User: The target is a bacterial ADP-ribosyl-(dinitrogen reductase) hydrolase, possibly one domain of it: MYIQGATIKVKLNNLIISNRILLKLKSKHNVDVNEIEECFLNRTKGLLIDTRLNHKTTPPTYWFISSTNVGRELKIVYIELPDGRYEIKSAYAPNPTEVRIYAQYA
The starting design is a 93-residue minibinder: NEAAKKLTKQIKVLRKYVDAPLSLVSPEFQKDAKDFFAEAPKVMKLVKNAKTEVEKDDAQEAYSKLRLGYIDLKLRFVKAMKALGLSAGPLEQ

The two are predicted to dock like this:
């Protein structure tokens, strides 16, 4: 029996990013896919639910704040698909309100 | 949109109860509250007018940020009123 380490490794093939979202992340937020992967690997606190405008039957949308390997702080918004892959909804540098809320509740 | 209507009502309550004691809390709170109340109608306009998928993504992001801003200001106001021995009214819920 093998016990995995504390860090969950996220591979590129585990992330789903639509072309629309990919363009937004690069053009509006200057976030690369590698930065998102690093944030998943580096996460040390919990997940919060993102309350959306539309109520869907899909799994809840989650968010967290983590840092890239070089220390860039990012908010990551995603859903976990039934097959275990992560569909990225957004990624951007959080504002001070988001940092305070995450620190308080995560 | 029912979620946006609910948040609009919550923001109206927040504004009503913070308006008079705004300067009593702190200069930082006063600035943040003023900016938040100015931003709220802009976000609700984005939500109302979003048609394309790109516009809907942007509206959702702005809505999520505004909702967290409401929660943050509410909690900071309630804490400040409690420290002053004052009631925060319905915001205490």
How does it sit on the target?

Reply: Mostly through its third helix. Binder D57, D58 and E61 form salt bridges with a basic target patch of R20, K24 and K28. Binder Q60, S64 and R67 meet the target loop from D50 to L53, and binder A3, V47 and Y63 gather around L53. Farther along, binder L68, I71 and L75 touch target W63, I101 and Y105, respectively. Every structure and outcome here is computed rather than measured.

User: Assess whether editing the binder with A3K and Y63F damages binding.

Reply: It doesn't; predicted binding improves, and both edits carry forward. Where A3 touches target L53, the longer K3 reaches target T51 and hydrogen-bonds to the R52 backbone. F63 keeps a ring against L53, and binder Q60 gains a bond to the T51 backbone. A better-anchored loop may explain the gain, though neither edit is tested alone.

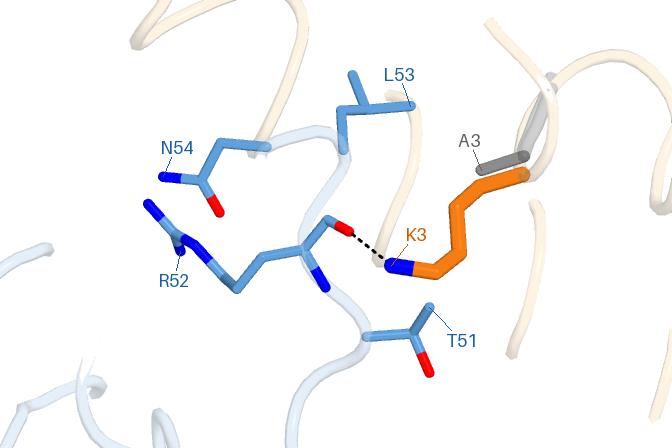
A3K is shown with the old side chain gray, the new one orange, and target T51, R52, L53 and N54 blue. Here and below, any dashes link polar atoms that lie close in one sampled model; some don't hold up in repeat predictions, and the text doesn't count them.

User: K3A, Q60E, I71Q and R76K: good idea or bad idea?

Reply: Bad idea; predicted binding drops sharply. A3 gives up the bond to target R52. E60 forms a salt bridge with R52 but loses the T51 backbone bond, and polar Q71 leaves hydrophobic target I101. K76 still puts positive charge beside target R100.

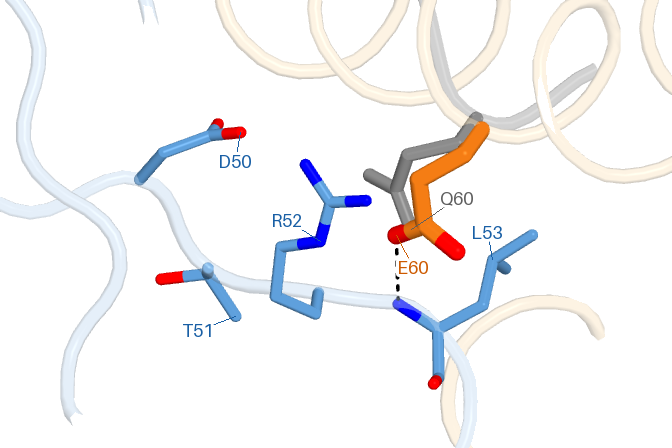
Q60E is shown beside target D50, T51, R52 and L53.

User: Would D32S, Q60E, K65R and I71Q improve on the best design so far?

Reply: No, they are predicted to be a large step backward. E60 and R65 add salt bridges to target R52 and E98, but both of Q60's backbone bonds disappear, as does I71's contact with target I101. S32 loses only a glancing touch on target R100. The new charge pairs apparently cannot cover these losses.

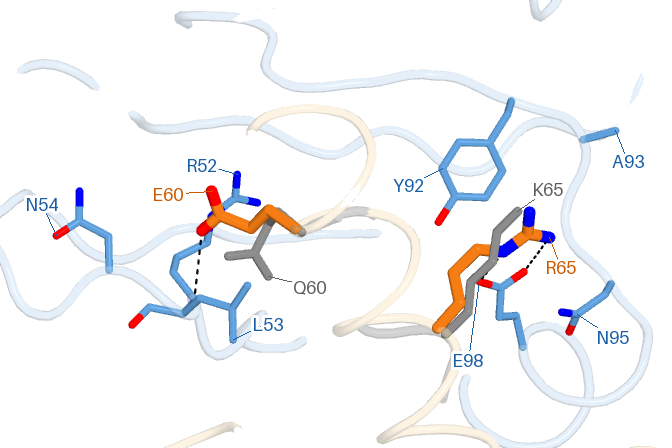
Q60E and K65R appear with target R52, L53, Y92 and E98.

User: True or false: E53V, Q60E, S64N and I71R would boost affinity.

Reply: False; computed affinity falls steeply. V53 lets go of target R20, and E60 again swaps its T51 bond for a bridge to target R52. N64 bonds to the target T51 backbone instead of D50. R71 reaches target I101 and Y105, though its charge may suit that hydrophobic surface poorly.

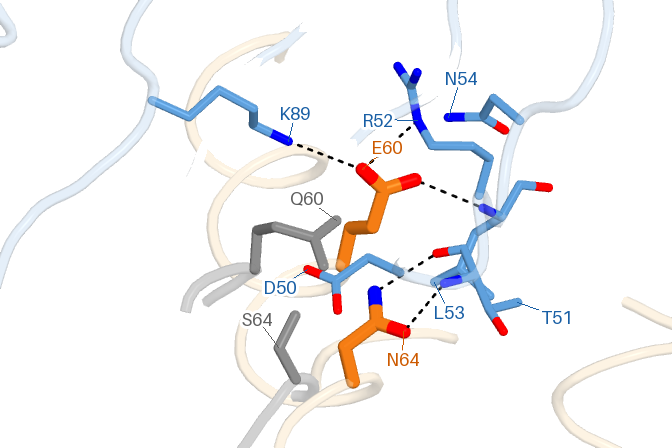
Q60E and S64N appear with target D50 through N54 and K89.

User: Assess whether E61H with K65H damages binding.

Reply: It does; predicted binding suffers badly, and the variant cannot be placed reliably. In the best design so far, E61 pairs with target K24 and hydrogen-bonds to H29 and S90, while K65 lies against target Y92. Histidine, being mostly neutral, probably cannot sustain that network.

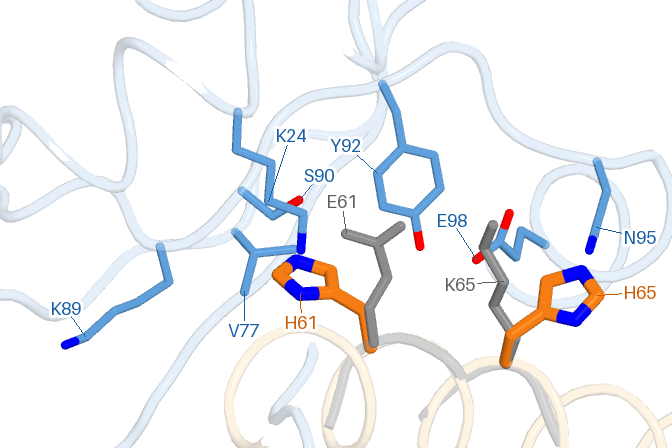
E61H and K65H are laid onto the earlier design's pose, near target K24, S90 and Y92.

User: Are P21Y, L24K, V25L and L75P a good or bad idea?

Reply: A good idea; predicted affinity rises, and all four join K3 and F63 in the best design so far. The contacts don't explain why. Binder positions 21, 24 and 25 have no lasting contact before or after, and P75 gives up leucine's packing against target Y105.

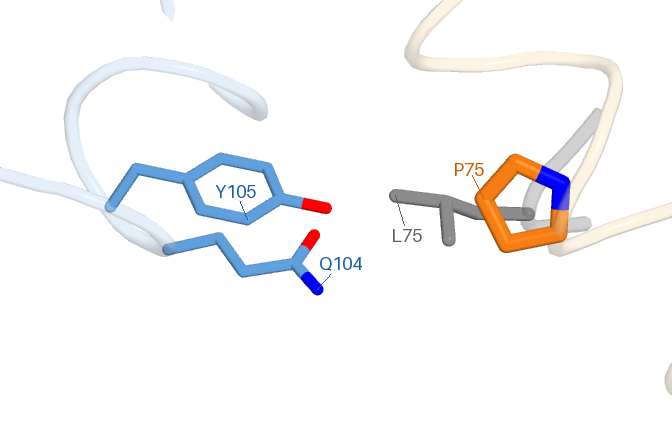
L75P is shown with target Q104 and Y105.

User: Is the R67Y, I71V variant predicted to be an improvement?

Reply: No, it is roughly equal and is not kept. Y67 still rests on target T51 without arginine's hydrogen bond, and the smaller V71 keeps target I101 but loses Y105. Those two lost contacts seem dispensable here.

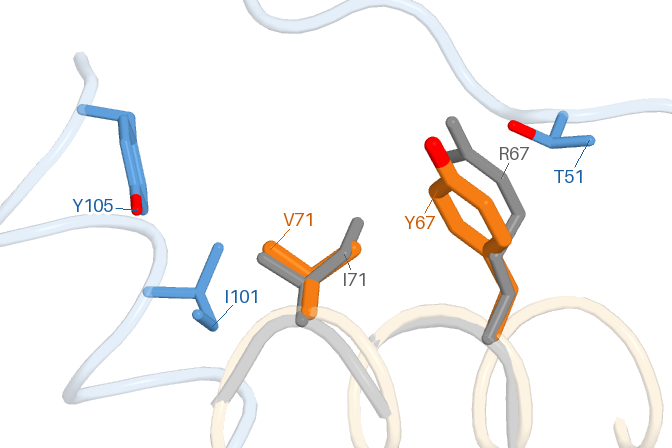
I71V and R67Y appear with target T51, I101 and Y105.

User: True or false: Q60E with P90K would strengthen binding.

Reply: False; modelled binding weakens greatly. Binder position 90 makes no steady contact either way, so suspicion falls on E60. It bridges to target R52 but loses the T51 backbone bond, while binder E61 loses its bond to target H29. Glutamine's amide can donate a hydrogen bond to a backbone carbonyl and glutamate cannot, which may be the difference.

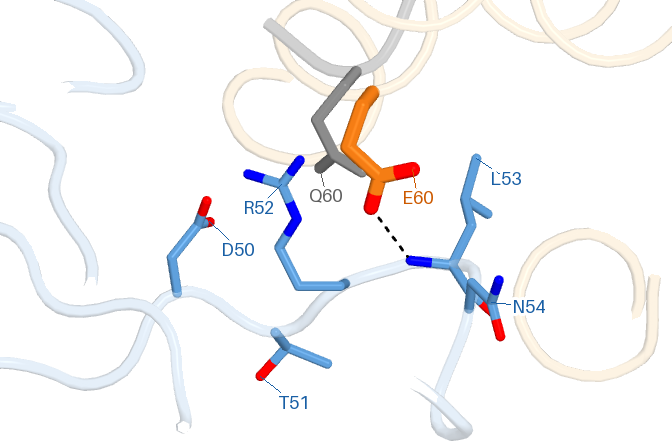
Q60E is shown against the target loop from D50 to N54.

User: Assess whether N1W and E53Q harm binding.

Reply: They do; predicted binding suffers. N1 hydrogen-bonds to the backbone of target L53, whereas bulky W1 only grazes that residue. Binder Q53 touches target R20 as glutamate does, so the lost bond is a plausible cause, although removing negative charge near R20 could also matter.

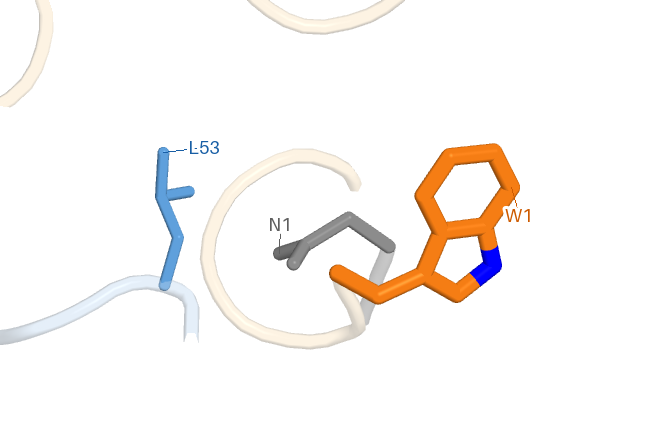
N1W is shown beside target L53.

User: What about D58Y, K65W, L68E and D72L: good idea or bad?

Reply: Bad; predicted binding plunges, with no trustworthy pose to inspect. The edits remove the acids that pair with target K24, K28 and R100, put a charge where L68 meets target W63, and add bulk beside target Y92. Any of these could contribute.

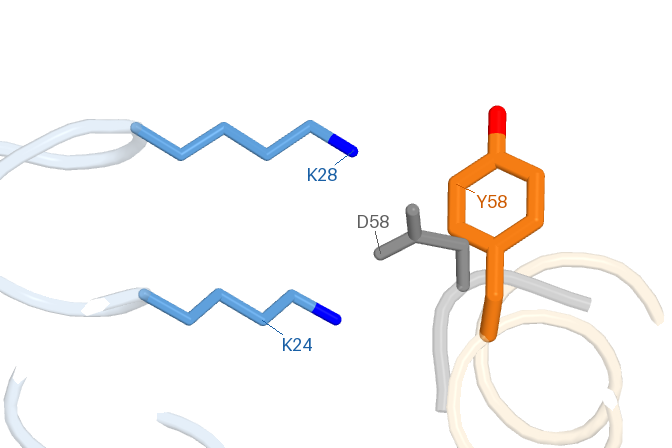
D58Y is laid onto the earlier design's pose, beside target K24 and K28.

User: Would N1D, E61T, K65R and I71F beat the best design so far?

Reply: No, the prediction is much worse. Short T61 still touches target Y92 but loses K24, H29 and S90. D1 drops the bond to target L53, and F71 only brushes target I101. R65 gains a salt bridge to target E98, apparently too little to compensate.

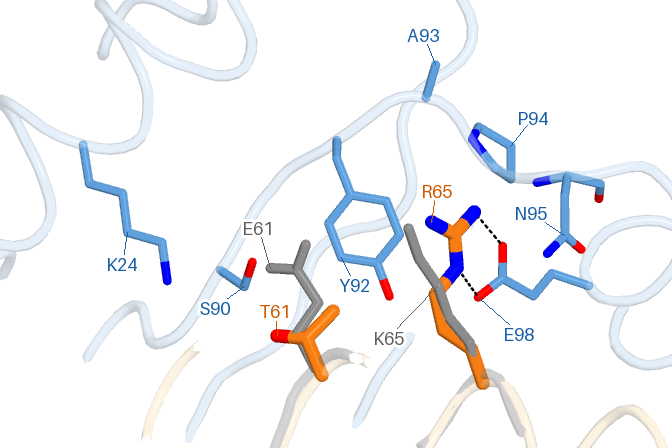
K65R and E61T appear with target K24, S90, Y92 and E98.

User: True or false: V54D with E61W would raise affinity.

Reply: False; expected affinity goes down. D54 turns a packing contact with target R20 into a salt bridge. W61 lies against target V77, K89 and S90 but forfeits glutamate's salt bridge and hydrogen bonds, suggesting that packing is a poor substitute at this polar site.

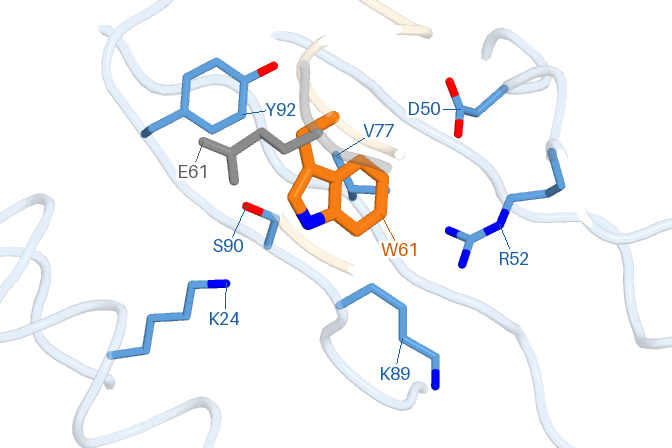
E61W is shown among target K24, V77, K89, S90 and Y92.

User: Assess whether K3A, Y21N, Q60E and F63Y weaken binding.

Reply: They do; computed binding declines. A3 and Y63 both touch target L53, and E60 bridges to target R52, but binder positions 1, 3 and 60 each lose a bond to the loop's backbone. Binder position 21 stays out of contact. The contacts don't show why this round costs less than earlier ones with Q60E.

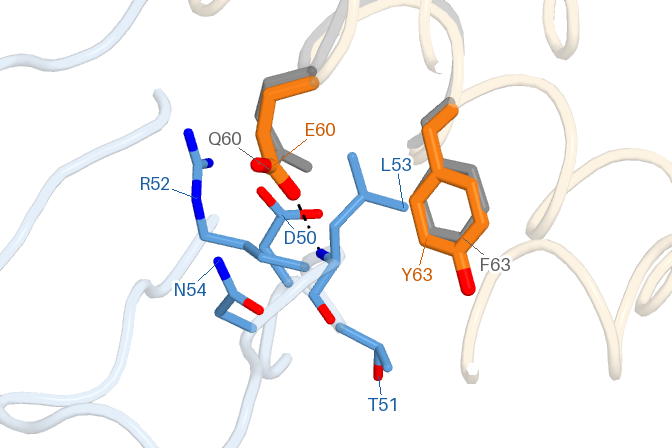
Q60E and F63Y appear with target D50 through N54.

User: Q60E with F63M: good or bad for binding?

Reply: Bad; predicted binding drops a long way. E60 is left with just a backbone hydrogen bond to target R52. M63 loses the ring's contact with target L53, and binder N1 and V47 lose that residue too. The ring may help organize the cluster around L53.

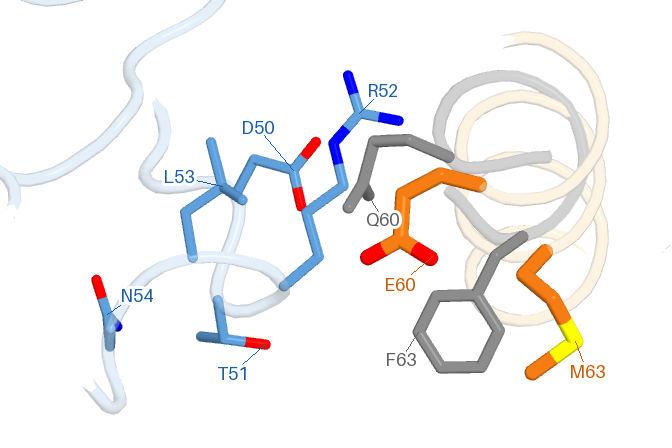
Q60E and F63M are shown by target T51, R52, L53 and N54.

User: Are K3R, A4I, D57N and Q60D predicted to improve the design?

Reply: No, they are a step backward. R3 and I4 add packing on target L53, but neutral N57 trades the salt bridge with target R20 for contacts with I21, K24 and K89. Shorter D60 pairs with target R52 and loses both backbone bonds. The losses seem to outweigh the added contacts.

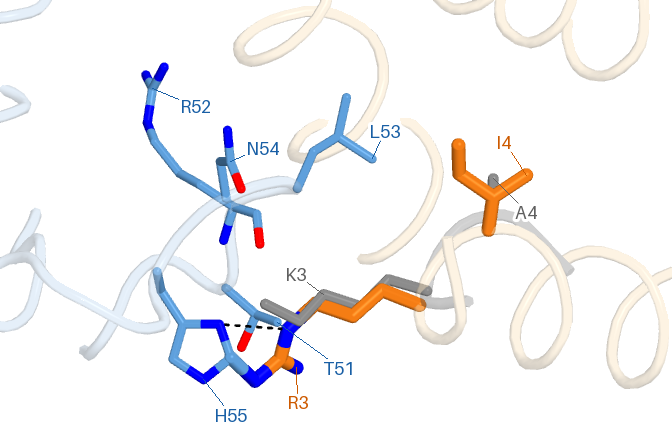
K3R and A4I appear with target T51 through H55.

User: True or false: K3A, K65R, R67H and P75D would boost affinity.

Reply: False; predicted affinity stays level, so the edits are not kept. A3 loses the bond to target R52, while R65 bridges to target E98 and D75 bonds to target Y105. H67 preserves arginine's contacts with target T51. Gains and losses may cancel.

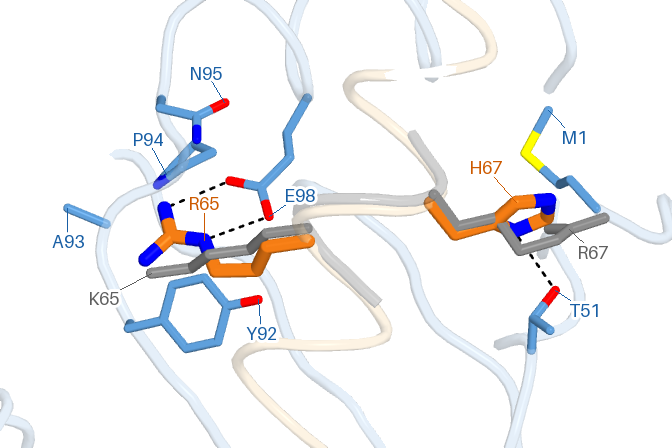
K65R and R67H are shown with target T51, Y92 and E98.

User: Assess whether K65M, G69S, I71T and D72N damage binding.

Reply: They do; predicted binding suffers severely, and the pose is uncertain. The edits remove the charge that pairs D72 with target R100, make position 71 smaller and more polar beside target I101, and neutralize position 65 near target E98. G69 only skims target T97 beforehand. No single cause can be picked out.

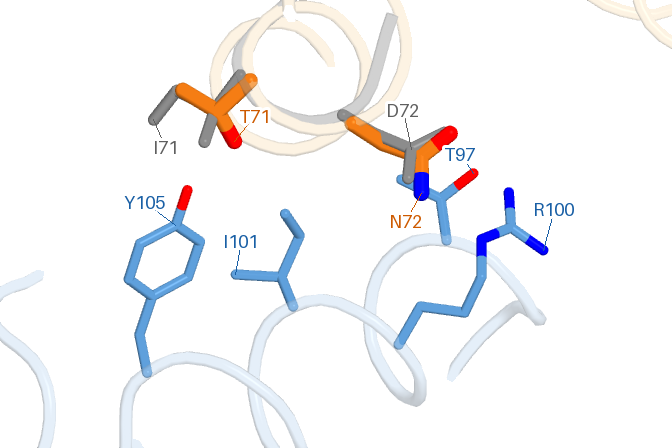
D72N and I71T are laid onto the earlier design's pose, near target T97, R100, I101 and Y105.

User: Q60E and I71Q: good idea or bad idea?

Reply: Bad idea; modelled binding falls sharply. E60 gains a bridge to target R52 and a bond to the N54 backbone, yet both it and binder R67 lose their bonds to target T51. Q71 keeps target I101 but not Y105. Since the V71 variant loses Y105 without penalty, E60 or the polarity of Q71 is the likelier cause.

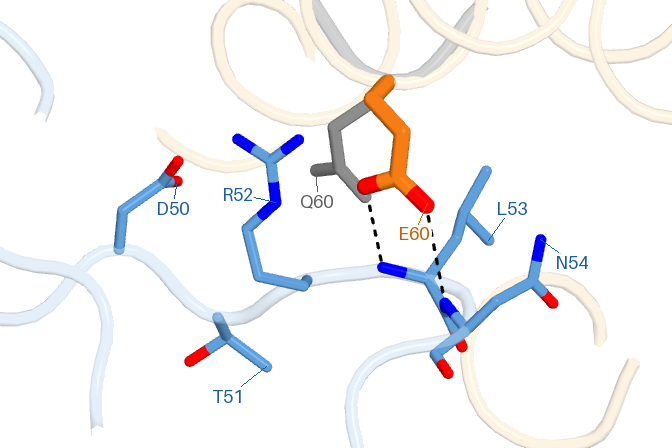
Q60E appears with target D50, T51, R52, L53 and N54.

User: Which design is best overall?

Reply: The one from round six, carrying A3K, P21Y, L24K, V25L, Y63F and L75P, is predicted to bind far better than the start.
Its sequence is: NEKAKKLTKQIKVLRKYVDAYLSKLSPEFQKDAKDFFAEAPKVMKLVKNAKTEVEKDDAQEAFSKLRLGYIDLKPRFVKAMKALGLSAGPLEQ

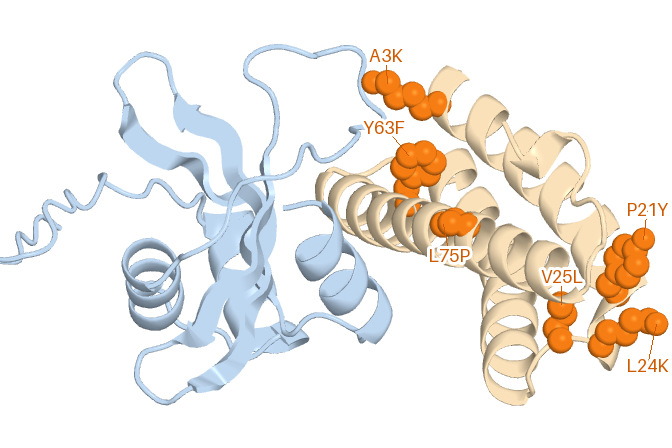
The final complex has the target pale blue and the binder pale orange, with side chains that differ from the start as orange spheres.

User: What does this target want from a binder?

Reply: The predictions favor a helix with acids at binder positions 57, 58 and 61 facing target R20, K24 and K28, and another at 72 facing target R100. They favor hydrophobic side chains at 68 and 71, against target W63 and I101. At the target's T51 to L53 loop, they favor hydrogen bonds to the backbone from binder N1, K3 and especially Q60, with a ring at binder position 63 against L53.

Because the edits come in groups, each preference is an inference. The clearest things to avoid are an acid at binder position 60, despite its salt bridge to target R52, and replacing binder E61: every variant with either is predicted to bind worse. Variants that put a polar residue at 71 or remove the acid at 57, 58 or 72 also fare poorly, while position 67 appears more forgiving.